Shaping a Minibinder Against Cas2

A phenylalanine projects from a helix of Chromobacterium Cas2, a CRISPR-associated protein, beside a patch of leucines and valines bordered by acidic side chains. This surface is the target for a 79-residue helical minibinder. All structures and effects described here come from computational prediction, not from measurement.

Target sequence: MNKLLITYDLVAPDTNSEEVNFVIKSLGSWAHIQESVWFVRSQLNYIEARDSIKLVMHPRDRIFVAEITNAAWSTLSDEVTEFMLNQWGAP

Starting binder sequence: SKKELKRLERKLALLIRAIVSKKRGDDEVDVKGVDFDDDEDDEENEELKKEVKAIFKKGGKALRKAFKQTLREIREALQ

Folding the sequences together gives this model.
């Protein structure tokens, strides 16, 4: 399972952020870290995840996907924190 | 309903896997590791996998059409 950090910037007026978020959530188990920042534990690699999300993006919209090894944060809910803490030892 | 929304979300996840598989040139959808937890009937999930596999055999155009239709249904369910 890959640990993906996903961030986007929807600059096109017609892009539906709700659809973008549904596609992201469909990639695996997820945490919503910030307004346009997601963590996803996925069977897809960073290239496949990017391409899947682009299906609902305008060509001018920006997407960034990285596979990460670890993360640190502050001021997230207890539920999100528990989810994130469980990811760093998982295969 | 919440049950229908959950089914549509599972279908969307399977359709994404099928689109990725088709782009890779696979001859079938890899649904291994798509584990929908036990809050739903396993029989219902297997029927959903069969449905997506059938669309995969029709081709990438059919997969993208089903993907967009499923997103529309999710939007309507949330209104």

The binder meets the site with its first and third helices. Each variant is built from and compared with the current lead, initially the starting design. Changes always refer to binder residues.

The first variant, L12->H, replaces a leucine in helix 1 that rests against target F22 and S26. The change is predicted to destabilize the complex severely, and no reliable binding arrangement emerges. A polar, rigid imidazole is probably a poor substitute for leucine beside the phenyl ring.

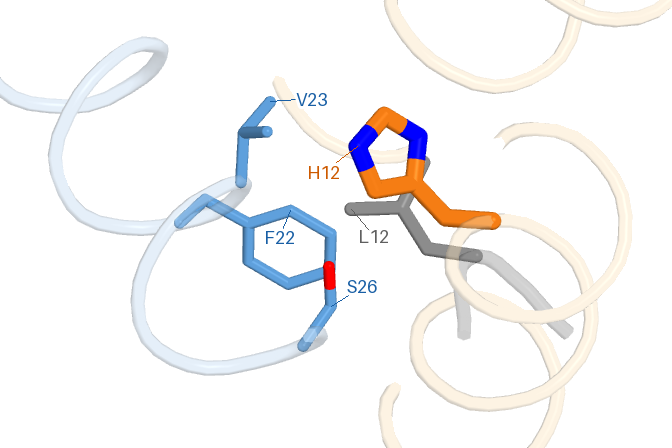
L12->H near target F22, V23 and S26, with the old side chain in gray, the new one in orange and target residues in blue. The close-ups each come from a single predicted structure, whose polar contacts are dashed; the text counts only contacts that most of the models share.

In I16->L/I19->V, the original isoleucines contact target L27 and L55, respectively. A large predicted destabilization follows, again without a dependable pose. Both replacements are hydrophobic, so shape may be the difficulty: leucine moves a branch point and valine shortens the reach. Their separate effects are unknown.

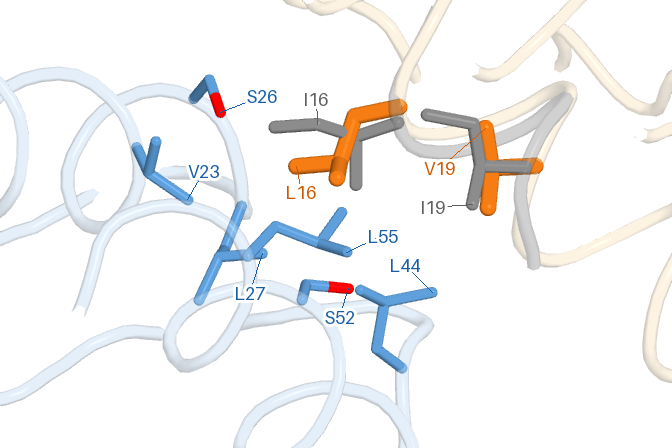
I16->L/I19->V among target V23, S26, L27, L44, S52 and L55.

I74->M alters a helix 3 residue lying against target F22. This variant is predicted to stabilize the complex greatly and becomes the current lead. Methionine keeps the F22 contact, while nearby binder L71 now packs against target E19 and F22. The flexible, unbranched side chain may fit the ring more comfortably and let the helix settle closer.

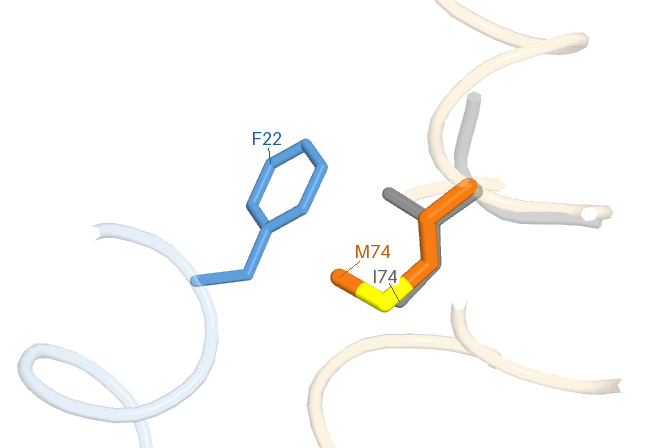
I74->M beside target F22.

R64->K/F67->L also falls in helix 3, where R64 grazes target L55 and F67 covers target V23, L55 and V56. The pair is predicted to stabilize the complex, and both changes join M74 in the current lead. K64 still grazes L55, and L67 packs against L55 alone. Binder I16 meanwhile shifts from target V23 and L27 to S52. A smaller side chain at 67 might let the helices seat differently, but neither change can be credited individually.

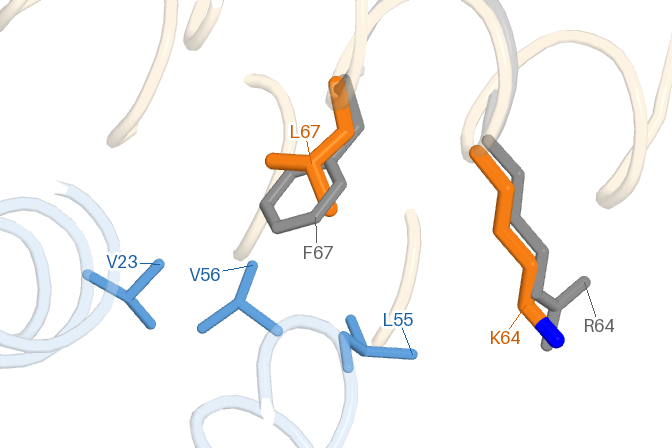
R64->K/F67->L with target V23, L55 and V56.

K32->S/D42->E involves a loop lysine that brushes target Q43 and a helix 2 aspartate with no persistent target contact. Predicted stability is essentially unchanged, so the current lead stays. S32 still brushes Q43 and E42 finds no steady partner, as suits positions outside the main interface.

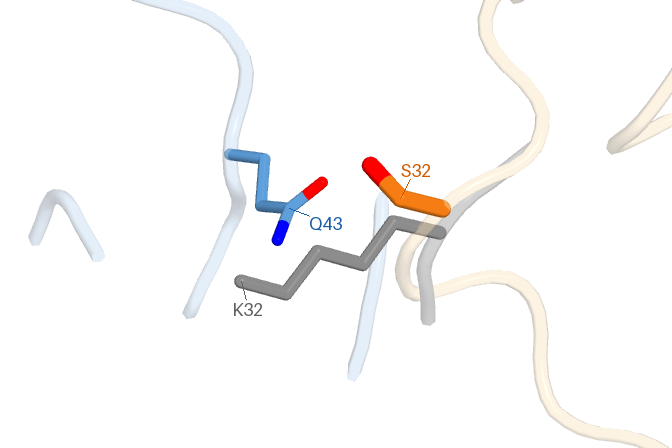
K32->S near target Q43.

A13->M enlarges a helix 1 side chain that sits against target S26. The prediction is a less stable complex. Methionine retains that contact, and binder R17 gains a hydrogen bond to target Q43, yet the variant still falls behind. Space next to the serine may be better suited to alanine's single methyl group.

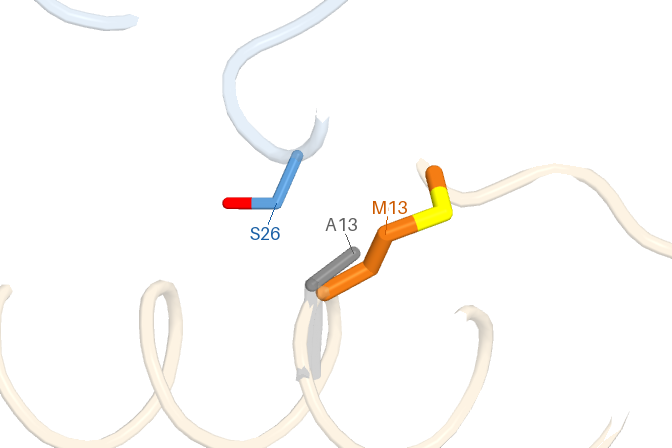
A13->M beside target S26.

K68->R exchanges one positive side chain for another where the lysine only skims target V56. The complex is predicted to be about as stable as before, and the change is not kept. Arginine makes no lasting target contact, suggesting that little depends on the lysine's light touch.

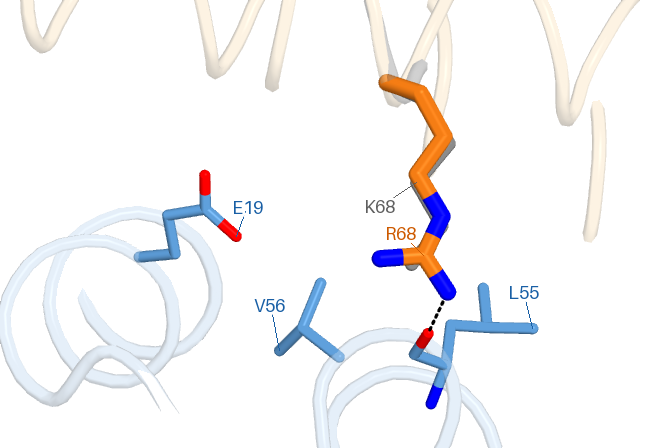
K68->R near target E19, L55 and V56.

L12->F returns to the leucine against target F22 and S26, this time with an aromatic hydrocarbon. It is predicted to destabilize the complex sharply. The new ring packs against target V23 instead, and binder L71 loses its contact with F22. Since histidine also fares badly here, the position seems to need leucine's size and shape, and hydrophobicity alone is insufficient.

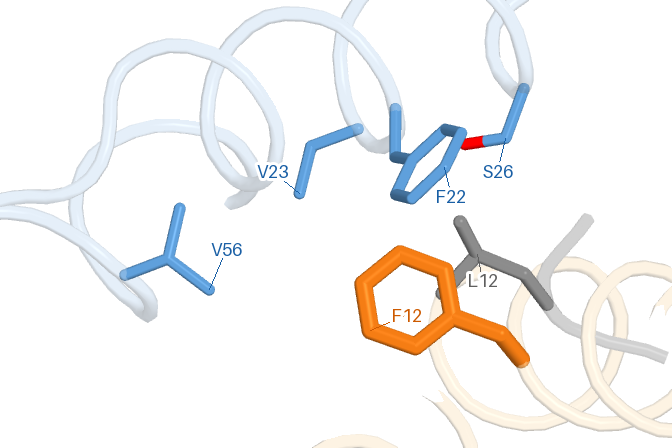
L12->F with target F22, V23, S26 and V56.

V20->A trims a helix 1 valine that lies against target L44 and E48. Little difference in stability is predicted, and the current lead keeps valine. Alanine only grazes L44, while binder R17 forms hydrogen bonds to the target backbone at S26 and L27. Either the valine contributes little or these bonds offset its loss.

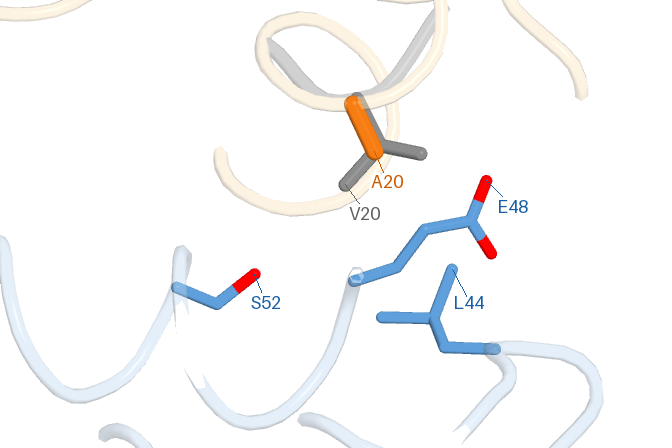
V20->A with target L44, E48 and S52.

L71->E puts an acidic residue in place of the leucine contacting target E19 and F22. The predicted result is a major destabilization, with no trustworthy pose. A carboxylate here would probably be repelled by E19, and would have to give up water to lie against the nonpolar ring of F22.

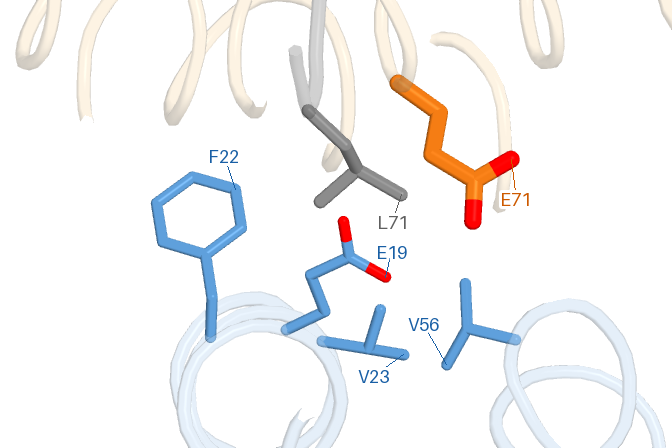
L71->E among target E19, F22, V23 and V56.

I16->V removes a carbon from the isoleucine now resting on target S52. Predicted stability holds roughly level, and the change is not adopted. Valine lightly touches target V23, S26, L27, L44 and S52, while binder K64 takes over from L67 in packing against target L55. Valine shares isoleucine's nonpolar character and branching at the beta carbon, which may explain the tolerance.

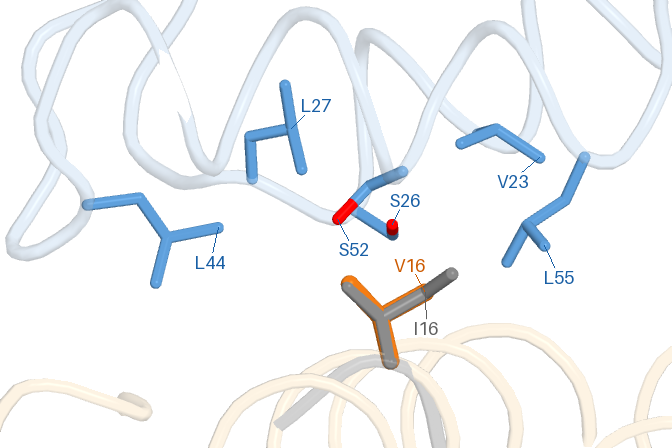
I16->V surrounded by target V23, S26, L27, L44, S52 and L55.

R17->Q/V20->A combines changes to an arginine lying against target Q43 and the valine against target L44 and E48. Together they are predicted to destabilize the complex. Both new residues merely brush L44. Because V20->A alone is neutral, suspicion falls on losing arginine, whose long side chain can reach Q43 or the target backbone. Its importance may be greater once the valine is gone, since R17->Q is not examined alone.

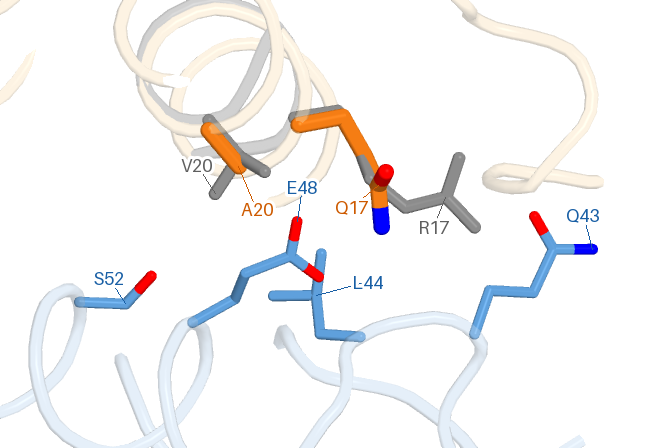
R17->Q/V20->A with target Q43, L44, E48 and S52.

F36->M/K68->R pairs a loop phenylalanine that has no regular target contact with the lysine skimming target V56. No appreciable change in stability is predicted, so neither carries forward. M36 also lacks a steady partner, and R68 just touches target L55. Both positions appear peripheral to binding.

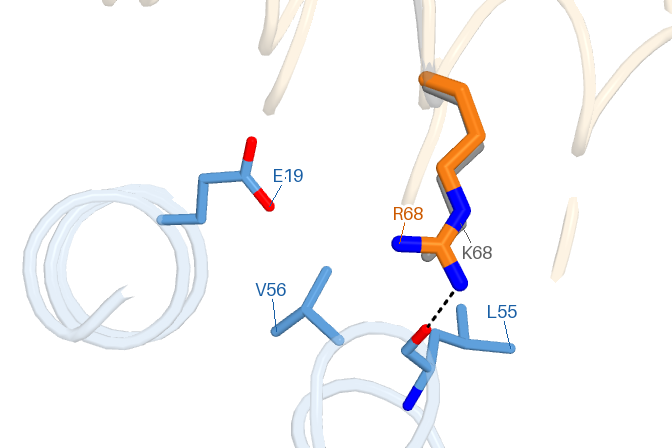
K68->R, from the F36->M/K68->R variant, near target E19, L55 and V56.

K32->S/F56->Y changes the lysine brushing target Q43 and a helix 2 phenylalanine without a persistent target contact. The variant is predicted to be about level with the current lead, which remains in place. Neither new residue steadily engages the target. Binder R17 again bonds to the target backbone at S26 and L27, so those hydrogen bonds do not by themselves signal an improvement.

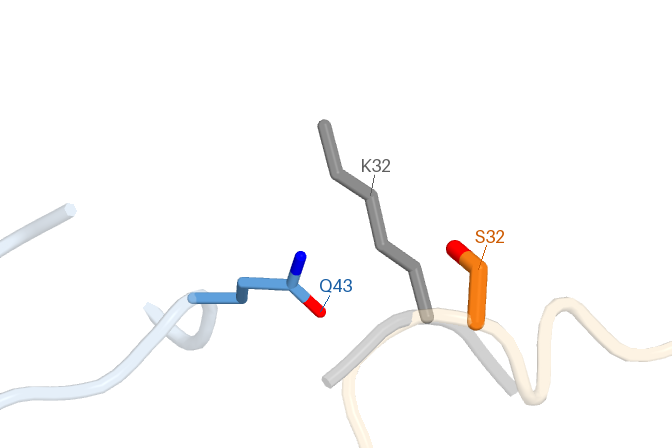
K32->S, from the K32->S/F56->Y variant, near target Q43.

I16->N introduces an amide at the position packed against target S52. This is predicted to destabilize the complex strongly. Asparagine forms a hydrogen bond to target S26 and binder R17 forms one to target Q43, but binder L67 loses target L55. The new bonds probably cannot repay the cost of placing a polar group among largely nonpolar neighbors. Taken with valine and the earlier leucine-containing pair, the result suggests a preference for nonpolar, beta-branched residues.

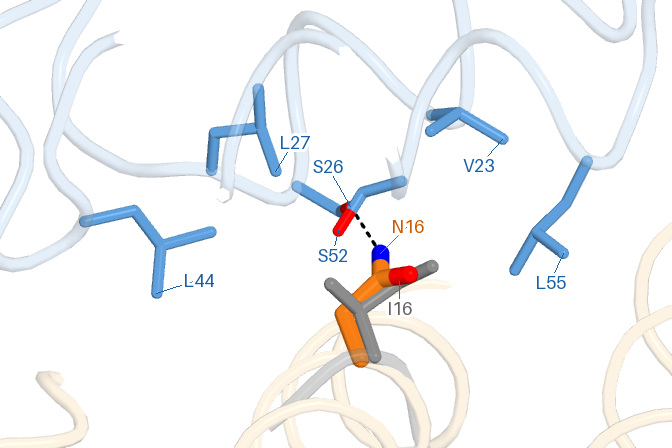
I16->N among target V23, S26, L27, L44, S52 and L55.

L78->A shortens a leucine near the end of helix 3 that packs against target F22. The predicted effect is negligible, and leucine is retained. Alanine only skims target E18 and F22. Evidently not every contact with this ring matters equally, perhaps because a helix end is more mobile and exposed to water.

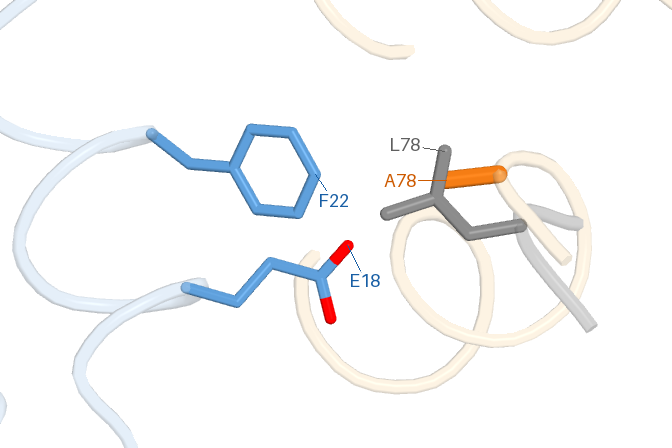
L78->A beside target E18 and F22.

K32->S on its own removes the charge from the loop residue grazing target Q43. It leaves predicted stability much the same and is not kept. Serine makes a similarly faint contact, in agreement with both paired variants containing this change.

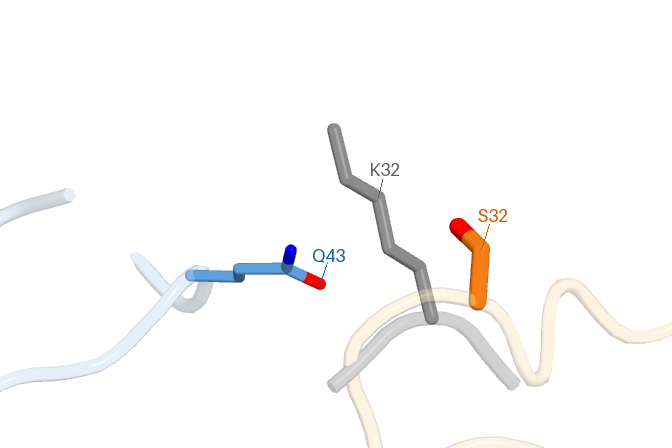
K32->S alone, near target Q43.

The best design overall is therefore R64->K/F67->L/I74->M. It is predicted to form a far more stable complex than the starting design, and its interface is modelled with confidence.

Final binder sequence: SKKELKRLERKLALLIRAIVSKKRGDDEVDVKGVDFDDDEDDEENEELKKEVKAIFKKGGKALKKALKQTLREMREALQ

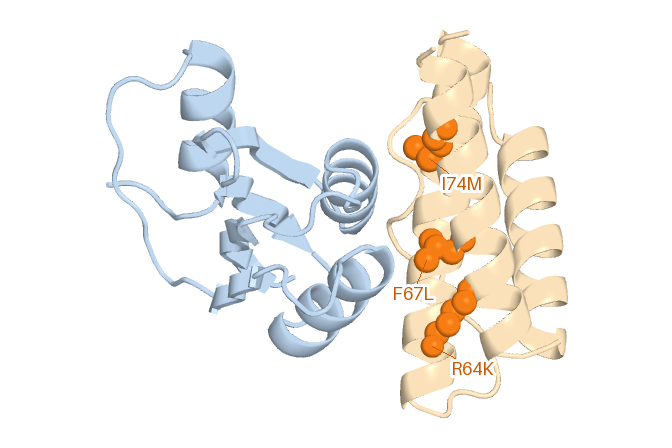
The final complex, with the target in pale blue, the binder in pale orange and the changed side chains K64, L67 and M74 as orange spheres.

Against this target, the predictions favor well-fitted nonpolar side chains around target F22: leucine at binder positions 12 and 71, and methionine at 74. They also favor isoleucine or valine at 16, a small residue at 13 and probably arginine at 17. Binder I19 and L67 cover target L55, although L67 is supported only together with K64, and position 19 is never varied alone. Binder K23, R24 and R75 form modelled salt bridges with target D51, E48 and E19, respectively, but their contributions are untested.

Binder positions 20 and 78 accept alanine, and 32, 36, 42, 56 and 68 tolerate the changes tried. The predictions argue against rings at 12, extra bulk at 13, a polar amide at 16, the I16->L/I19->V combination and negative charge at 71, even where such a change brings a new hydrogen bond.